The target is a bacterial transcriptional regulator of the MarR family. The site under study is largely helical, with adjoining loops and a little strand, and it mixes hydrophobic and charged side chains.

Target sequence: MTFALLGAAHAVEDRIEGALSPLGLSLPKLNVLSILVDNGKPLSLGELAQRLACVRSNVTQLVDRLEGDGLVRRESDPQDRRSVRAVVTDAGRERQHAGSIALSKVQEEVSQQLAGFDSMHVERALSALQ

The binder is an antibody Fv, numbered sequentially along each chain rather than by an antibody convention.

Starting design: VH: QVQLVQSGAEVKKPGASVKVSCKASGYSQLLKFIHWVRQAPGQGLEYMGWIQQLFGVTNYAQKFQGRVTMTRDTSISTVYMEVRRLRSDDTAVYYCATWYDYSQVWGQGTLVTVSS VL: DIVMTQSPSSLSASVGDRVTITCRASQNISDDLHWYQHEPGKAPKLLIYAANNLAGGVTSRFSGSGSGTDFTLTISTLQPEDFATYYCLQNYNDSVTFGGGTKVDIK

Modelled complex:
């Protein structure tokens, strides 16, 4: 069971990557873009880390990559000169939308492949491992 | 256009629990944060917390810690908010909402009445 | 949690009046302050986001100002449809708090 679950998880991750990489995205990059689009205003890297449920250094790396891609830019917080805030660019908004579409297609595809199973029972069982 | 459709009104007894659903329609809501807000009769708006659908990350307002659980079923684009150990002062209209590019989408509200 | 103190709790005004409503945060919240209009039986409506940005489809009679701890909503010329309850909301960091509300009644 354990290694079958690992194999399935890697297969799903590969399909997500295959859908997102032509857009210059990964799932973590798409998540950052989605958080910034939802917020509607700049966020500090600390605020991003909390919403991503990850460490601050991972956020810095993700924002660096997204800034290098022109999808996010940094700005100073006018209320705290030592705080840096991230804001999504127009290109970032467009890329987030395209990435969300691609992710939804993968989800639909996986759901169809699992249609023979009780999705409620499967999700309950998988939740027990989390 | 994104729409949030909530489950119908419920009547519960004190000590029971209630689980309100919020179904998102429209394109790709997996990465969206769904917020929950309530209003008791004659009272102001009260923030309850949020859930991000895809990763299941949650944040609960301090008042509701330990009594509220938010969950999701990504296969049907639905989030759930459960209040346990209901009291009469949990009688309220419960709203789900999402942010989207400086705009907001709100559910229609769900009246939960707690009475003996 | 960050406490939002909203003033006044209610006011009476006439059509055409200029109305101001204030919110004070218990700590610096930068510009993470939003204003909502709420009518009973309807969902809240966003008016102003991030202290001073007018939300889409909202009349320019509404304006917001302030930063840090002190924020103001202004209705320049009160109209009949503006009699409602107004709330500020802060979402600084992972703390989200409504103010107590200000009911605007016809005089």
């Amino acid at each position: 069971m354990t290694f079958a679950l690992l194999g399935a998880a890697h297969a799903v991750e590969d399909r997500i990557e295959g859908a997102l990489s032509p857009l210059g995205l990964s799932l973590p990059k798409l998540n950052v873009l989605s958080i910034l689009v939802d917020n509607g205003k700049p966020l500090s890297l600390g605020e991003l880390a909390q919403r991503l449920a990850c460490v601050r250094s991972n956020v810095t790396q993700l924002v660096d990559r997204l800034e290098g891609d022109g999808l996010v830019r940094r700005e100073s917080d006018p209320q705290d000169r030592r705080s840096v805030r991230a804001v999504v660019t127009d290109a970032g908004r467009e890329r987030q939308h395209a990435g969300s579409i691609a992710l939804s297609k993968v989800q639909e595809e996986v759901s169809q492949q699992l249609a023979g199973f009780d999705s409620m029972h499967v999700e309950r069982a998988l939740s027990a491992l989390q | 256009q994104v729409q949030l459709v909530q489950s119908g009104a419920e009547v519960k007894k004190p000590g029971a629990s209630v689980k309100v659903s919020c179904k998102a329609s429209g394109y790709s809501q997996l990465l969206k944060f769904i917020h929950w807000v309530r209003q008791a009769p004659g009272q102001g708006l009260e923030y309850m917390g949020w859930i991000q659908q895809l990763f299941g990350v949650t944040n609960y307002a301090q008042k509701f810690q330990g009594r509220v659980t938010m969950t999701r079923d990504t296969s049907i684009s639905t989030v759930y908010m459960e209040v346990r150990r209901l009291r009469s002062d949990d009688t309220a209209v419960y709203y789900c909402a999402t942010w989207y590019d400086y705009s907001q989408v709100w559910g229609q509200g769900t009246l939960v009445t707690v009475s003996s | 949690d960050i406490v939002m103190t909203q003033s006044p709790s209610s006011l009476s005004a006439s059509v055409g009046d200029r109305v101001t409503i204030t919110c004070r945060a218990s700590q610096n919240i930068s510009d993470d302050l939003h204003w909502y209009q709420h009518e009973p039986g309807k969902a809240p409506k966003l008016l102003i986001y991030a202290a001073n940005n007018l939300a889409g489809g909202v009349t320019s009679r509404f304006s917001g100002s302030g930063s840090g701890t002190d924020f103001t909503l202004t209705i320049s010329t009160l109209q009949p449809e503006d009699f409602a309850t107004y709330y500020c909301l802060q979402n600084y960091n992972d703390s989200v708090t409504f103010g107590g509300g200000t009911k605007v009644d016809i005089k």

All structures and binding changes described here come from computation, not from experiment. Each candidate is made from, and compared with, the best design so far, called the baseline.

## Candidate 1: heavy-chain 101 and light-chain 29

Heavy-chain p.Asp101Arg with light-chain p.Ile29Phe gives a large predicted loss. In the baseline, Asp101 of CDR-H3 forms a salt bridge with target Arg93, while light-chain Ile29 makes no consistent contact. The candidate cannot be placed reliably on the target. Reversing the charge opposite an arginine is a plausible cause, although the bulkier phenylalanine could also disturb CDR-L1.

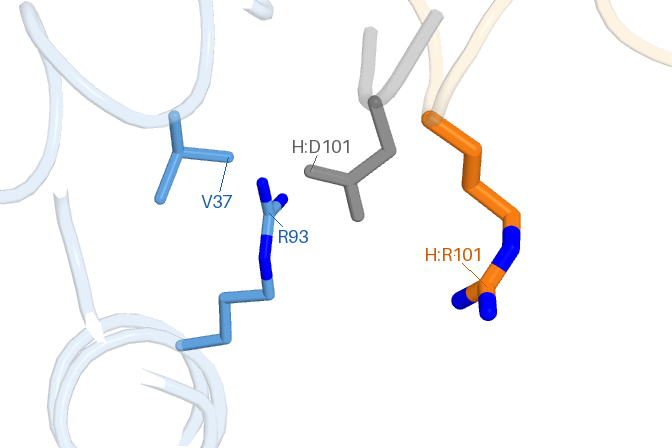
Heavy-chain p.Asp101Arg overlaid on the baseline pose near target Val37 and Arg93, with the old side chain gray, the new one orange and the target blue. In every panel, a dashed line is a polar contact in that particular model; only those that persist from model to model count as bonds in the text.

## Candidate 2: light-chain 30 and 91

Predicted affinity decreases with light-chain p.Ser30Tyr and p.Asn91Asp. Ser30, in CDR-L1, hydrogen-bonds to target Asp77 and Arg85 and rests against Gln79. Asn91, in CDR-L3, only grazes target Asn39 and Glu47. The new binding arrangement is uncertain. Tyrosine may be too long to reproduce the serine's bonds, and aspartate may be repelled by target Glu47, but the two effects cannot be separated.

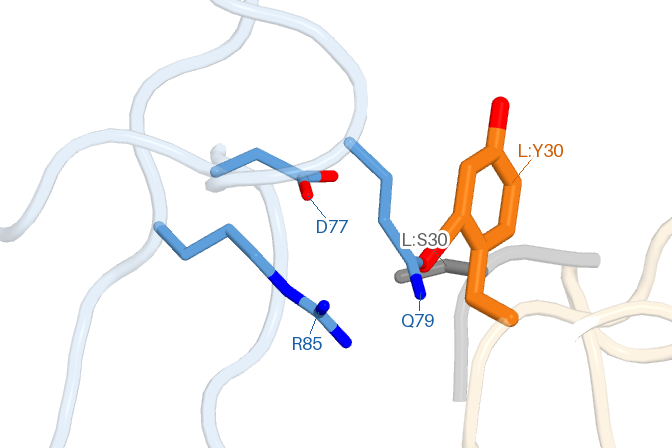
Light-chain p.Ser30Tyr with target Asp77, Gln79 and Arg85.

## Candidate 3: light-chain 32

With light-chain p.Asp32Arg alone, the modelled interface deteriorates sharply. This CDR-L1 aspartate forms salt bridges with target Lys41 and Arg85, though it also lies near the like charge of Glu47. No dependable pose emerges for the arginine, whose length and positive charge probably both sit badly beside two basic residues.

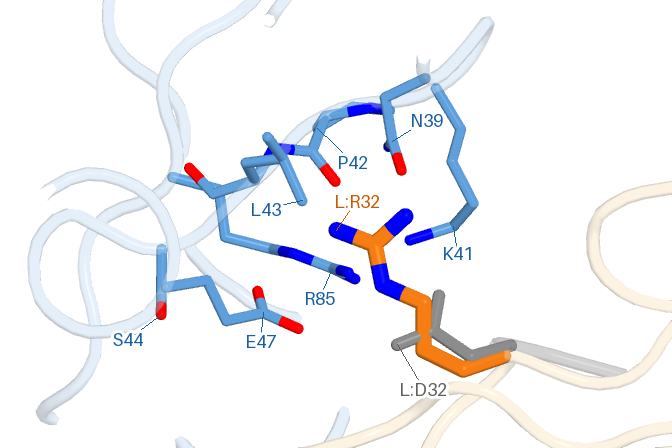
Light-chain p.Asp32Arg overlaid on the baseline pose, with nearby target residues including Lys41, Glu47 and Arg85.

## Candidate 4: light-chain 32 and 93

Light-chain p.Asp32Phe and p.Asn93Glu together produce a large predicted loss. Phenylalanine replaces the partner of target Lys41 and Arg85 with a bulky, nonpolar ring. Asn93, in CDR-L3, lies against target Glu47 and bonds to it through its backbone, so glutamate here could bring two acids together. With the pose unresolved, either edit or both may be responsible.

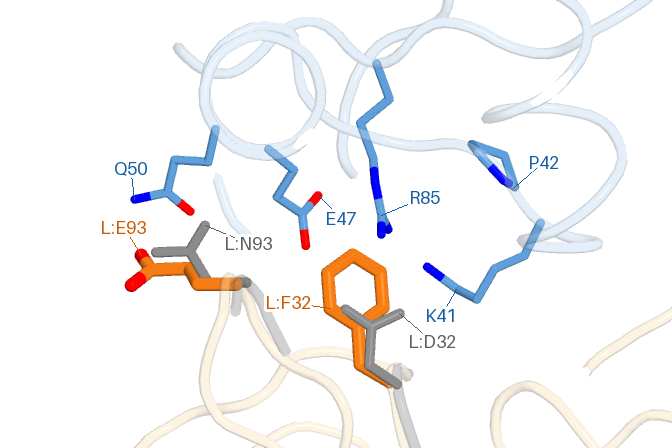
Light-chain p.Asp32Phe and p.Asn93Glu overlaid on the baseline pose near target Lys41, Glu47, Gln50 and Arg85.

## Candidate 5: heavy-chain 54 and 57

Heavy-chain p.Leu54Ile and p.Val57Leu, both in CDR-H2, cause predicted affinity to decrease steeply. Leu54 only brushes target Leu27 and Leu103, and Val57 packs against target Ala53. Both edits preserve hydrophobic character, yet the candidate finds no trustworthy placement. Altered shape may matter, but the contacts do not explain so large a loss.

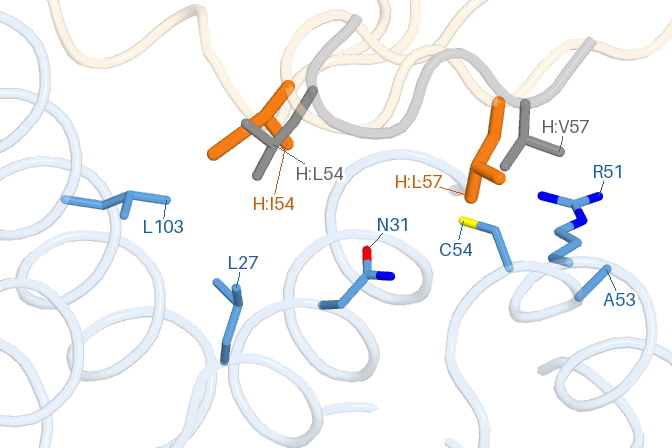
Heavy-chain p.Leu54Ile and p.Val57Leu, with target residues including Leu27, Ala53 and Leu103.

## Candidate 6: heavy-chain 57

Heavy-chain p.Val57Ile brings a predicted loss. Isoleucine adds just one carbon to the side chain facing target Ala53, and the pose again becomes uncertain. This position may have little use for extra hydrophobic bulk.

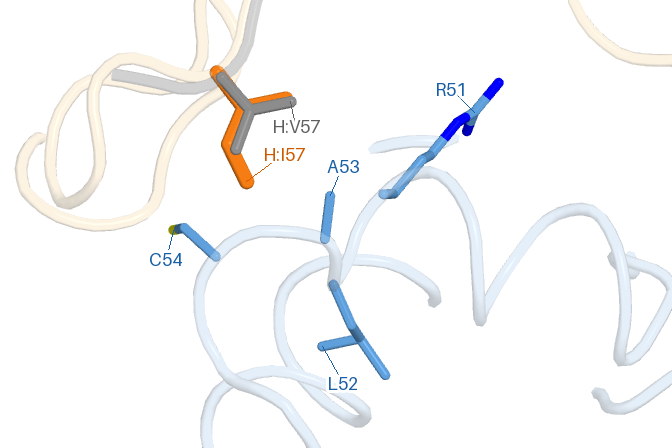
Heavy-chain p.Val57Ile beside target Arg51, Leu52, Ala53 and Cys54.

## Candidate 7: heavy-chain 101

The modelled interface deteriorates with heavy-chain p.Asp101Thr. Neutral threonine cannot form the salt bridge to target Arg93, and no reliable pose is obtained. The loss is smaller than in candidate 1, consistent with charge removal costing less than reversal, although that candidate also carries a second edit.

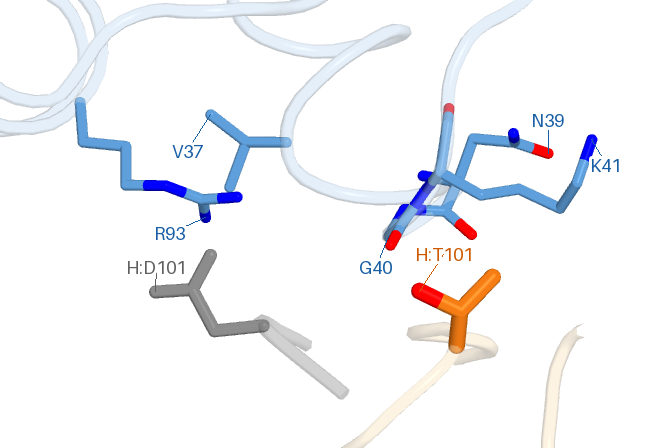
Heavy-chain p.Asp101Thr overlaid on the baseline pose, with target residues including Val37 and Arg93.

## Candidate 8: light-chain 30 and 32

A large predicted loss follows light-chain p.Ser30Gly and p.Asp32Phe. Glycine lacks the hydroxyl that can bond to target Asp77 and Arg85, and phenylalanine cannot pair with target Lys41 or Arg85. The placement is unclear, but stripping two polar groups from one loop probably leaves this charged patch poorly matched. Phenylalanine at light-chain 32 appears in two large losses, though never on its own.

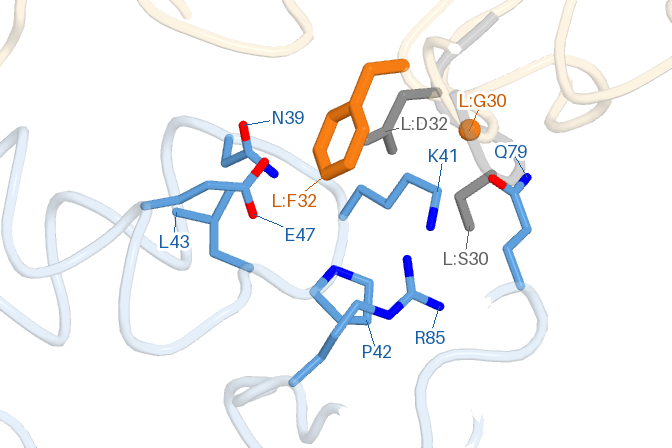
Light-chain p.Ser30Gly and p.Asp32Phe, with target residues including Lys41, Gln79 and Arg85.

## Candidate 9: light-chain 32

Light-chain p.Asp32Ser yields a predicted gain. Serine gives up both salt bridges but stays against target Lys41, and it removes the like-charge pairing with Glu47. New contacts appear elsewhere: heavy-chain Trp99 packs against target Gly40, heavy-chain Tyr102 hydrogen-bonds to target Asp90, and light-chain Asn91 bonds to the backbone of target Asn39.

A small, neutral, polar residue seems to let the neighboring loops settle more favorably. The salt bridges are therefore dispensable in the model, which suggests that bulk contributes to the earlier losses here. This candidate becomes the baseline.

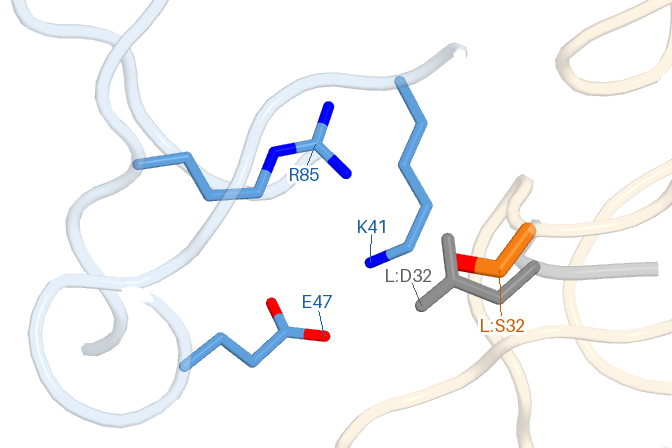
Light-chain p.Asp32Ser with target Lys41, Glu47 and Arg85.

## Candidate 10: heavy-chain 30 and light-chain 93

Predicted affinity decreases greatly with heavy-chain p.Leu30Ile and light-chain p.Asn93His. In the baseline, the CDR-H1 leucine lies along target Leu103, Ser104 and Gln107, while the asparagine's backbone bonds to target Glu47 and Arg51. The candidate has no well-defined pose. Branching closer to the backbone could spoil the helix packing, or the histidine ring could displace CDR-L3.

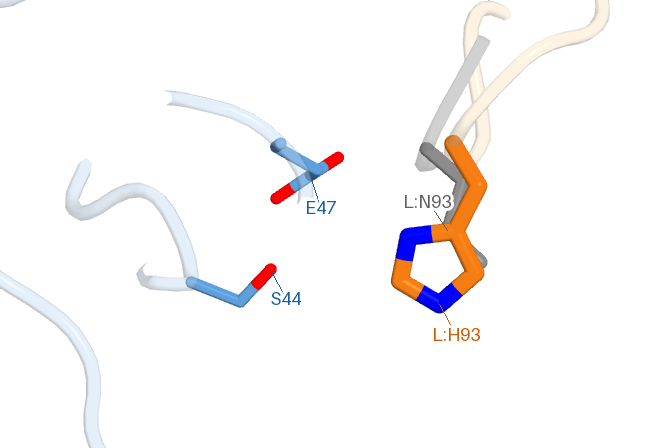
Light-chain p.Asn93His near target Ser44 and Glu47.

## Candidate 11: heavy-chain 52

Heavy-chain p.Gln52Leu results in a large predicted loss. The CDR-H2 glutamine hydrogen-bonds to target Asn31, which a leucine side chain cannot do. Although the new placement is uncertain, this single edit suggests that the asparagine needs a polar partner among the surrounding hydrophobic contacts.

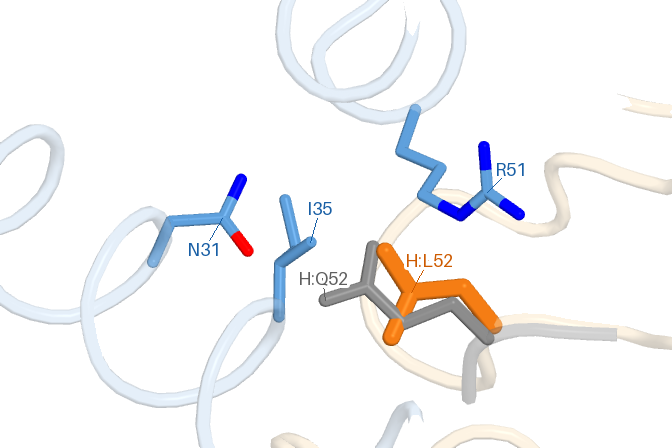
Heavy-chain p.Gln52Leu overlaid on the baseline pose near target Asn31, Ile35 and Arg51.

## Candidate 12: heavy-chain 99

With heavy-chain p.Trp99Lys, the modelled interface deteriorates. The CDR-H3 tryptophan covers target Asp38, Asn39 and Gly40, whereas lysine reaches only Asp38 and forms no salt bridge with it. Hydrogen bonds also disappear from heavy-chain Tyr102 to target Asp90, light-chain Ser67 to target Gln79, and light-chain Asn91 to target Asn39. Heavy-chain Asp73 comes against the like-charged target Glu123. The broad ring probably steadies this region in a way that a flexible chain cannot.

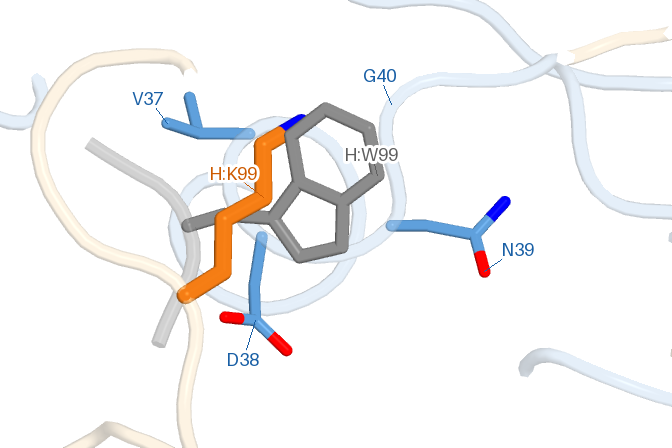
Heavy-chain p.Trp99Lys with target Val37, Asp38, Asn39 and Gly40.

## Candidate 13: heavy-chain 31

Heavy-chain p.Leu31Gly gives a predicted loss. The CDR-H1 leucine packs against target Leu30, Ser34 and Leu103, while glycine only skims target Asn31, Ser34 and Ile35. The binder shifts: heavy-chain Leu30 leaves target Gln107 for target Leu30 and Asn31, and heavy-chain Gln52 trades its bond to target Asn31 for one to the Arg51 backbone. Heavy-chain Phe55 loses target Leu27. The rearrangement appears to compensate only partly for the missing hydrophobic side chain.

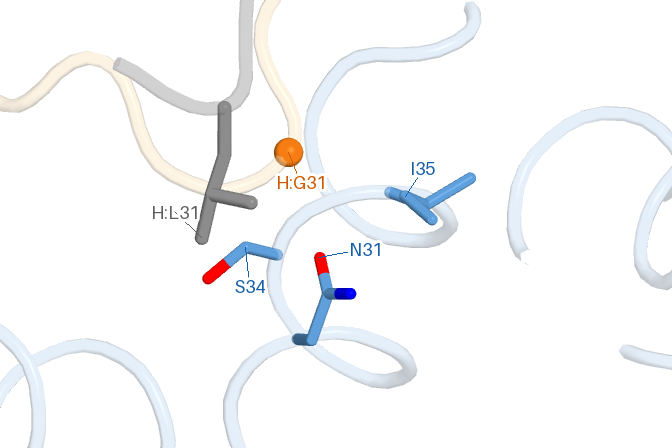
Heavy-chain p.Leu31Gly, with the baseline binder overlaid on the new pose, near target Asn31, Ser34 and Ile35.

## Candidate 14: light-chain 32

Light-chain p.Ser32Ile makes predicted affinity decrease sharply. Isoleucine still touches target Lys41, but CDR-L3 contacts change. Light-chain Asn91 exchanges packing against that lysine for a backbone hydrogen bond to it, and light-chain Asn93 loses its bond to target Glu47. These modest changes do not fully explain the size of the loss, though the series suggests that large or nonpolar residues fit poorly here.

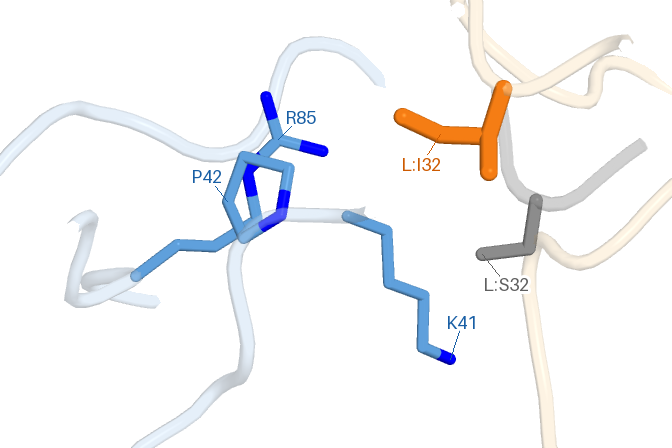
Light-chain p.Ser32Ile beside target Lys41, Pro42 and Arg85.

## Candidate 15: heavy-chain 57 and light-chain 94

The modelled interface improves with heavy-chain p.Val57Asn and light-chain p.Asp94Asn. In the current baseline, heavy-chain Val57 no longer contacts the target consistently, whereas asparagine rests against target Ala53. In CDR-L3, Asp94 touches and hydrogen-bonds to target Gln50. Asn94 keeps that bond and adds bonds to target Arg51 and the backbone of Glu47.

An amide can donate as well as accept hydrogen bonds, which may suit this mixed patch better than a carboxylate. Neither edit is tested alone, so the gain belongs to the pair, and both join the baseline.

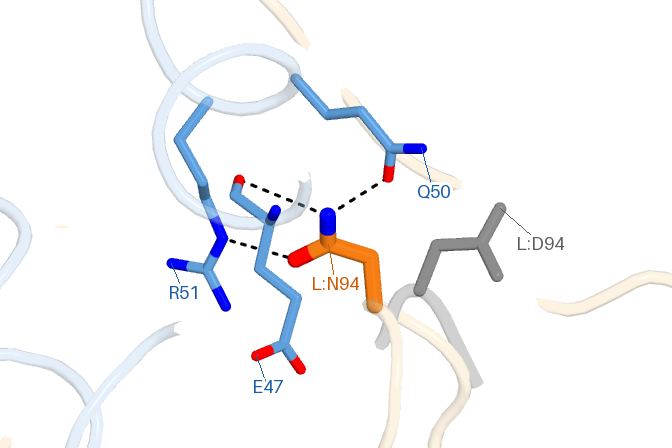
Light-chain p.Asp94Asn with target Glu47, Gln50 and Arg51.

## Candidate 16: heavy-chain 31

Heavy-chain p.Leu31Gly, applied to the updated baseline, produces a large predicted loss. Packing against target Leu30 and Leu103 gives way to glancing contact with Asn31, Ser34 and Ile35. Heavy-chain Leu30 again gains target Leu30 and loses Gln107. Farther away, heavy-chain Tyr102 loses its bond to target Asp90, and light-chain Ala50 leaves target Lys41. Losses in two backgrounds support a role for heavy-chain Leu31 as a hydrophobic anchor.

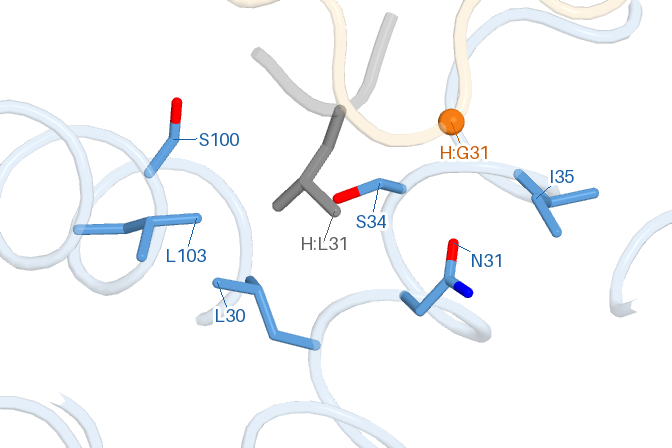
Heavy-chain p.Leu31Gly, with target residues including Leu30, Ser34 and Leu103.

## The resulting design

Candidate 15 is the best overall, carrying light-chain p.Asp32Ser and p.Asp94Asn with heavy-chain p.Val57Asn. It shows a large predicted gain over the start, and its interface is modelled with confidence.

Final design: VH: QVQLVQSGAEVKKPGASVKVSCKASGYSQLLKFIHWVRQAPGQGLEYMGWIQQLFGNTNYAQKFQGRVTMTRDTSISTVYMEVRRLRSDDTAVYYCATWYDYSQVWGQGTLVTVSS VL: DIVMTQSPSSLSASVGDRVTITCRASQNISDSLHWYQHEPGKAPKLLIYAANNLAGGVTSRFSGSGSGTDFTLTISTLQPEDFATYYCLQNYNNSVTFGGGTKVDIK

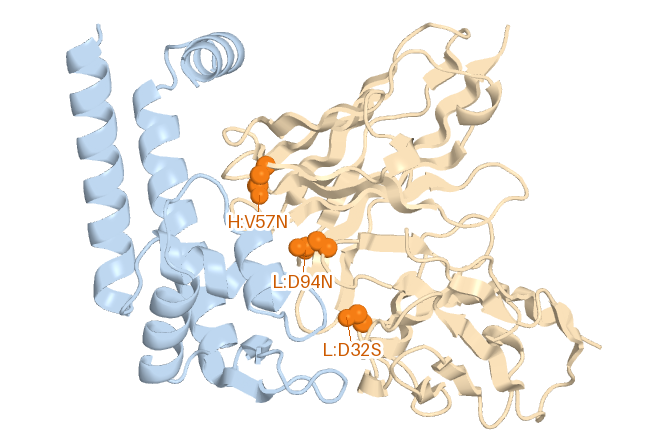
The final complex, with the target pale blue, the binder pale orange and the side chains that differ from the start shown as orange spheres.

## What the target asks of a binder

On the heavy chain, the predictions favor leucine at 31 against target Leu30 and Leu103, glutamine at 52 to bond with target Asn31, and a broad tryptophan ring at 99 over target Asp38 to Gly40. Heavy-chain Leu30, Phe33 and Phe55 supply further packing, and Tyr102 bonds to target Asp90 and Arg93. Aspartate is preferred to the alternatives tried at heavy-chain 101, although its salt bridge is absent from the final model.

On the light chain, they favor compact polar residues: Ser30 facing target Asp77 and Arg85, Asp31 paired with Arg85, and Ser32 bonding to target Lys41. The asparagines at light-chain 91, 93 and 94 engage target Asn39, Glu47, Gln50 and Arg51. Asparagine at light-chain 94 and at heavy-chain 57 is supported only as a pair.

The predictions disfavor bulky or nonpolar residues at light-chain 32, larger hydrophobic residues at heavy-chain 57, and removal of the anchoring side chains or hydrogen bonds. Around target Lys41 and Glu47, where opposite charges lie close together, they favor small, neutral hydrogen-bonding groups even at the cost of salt bridges.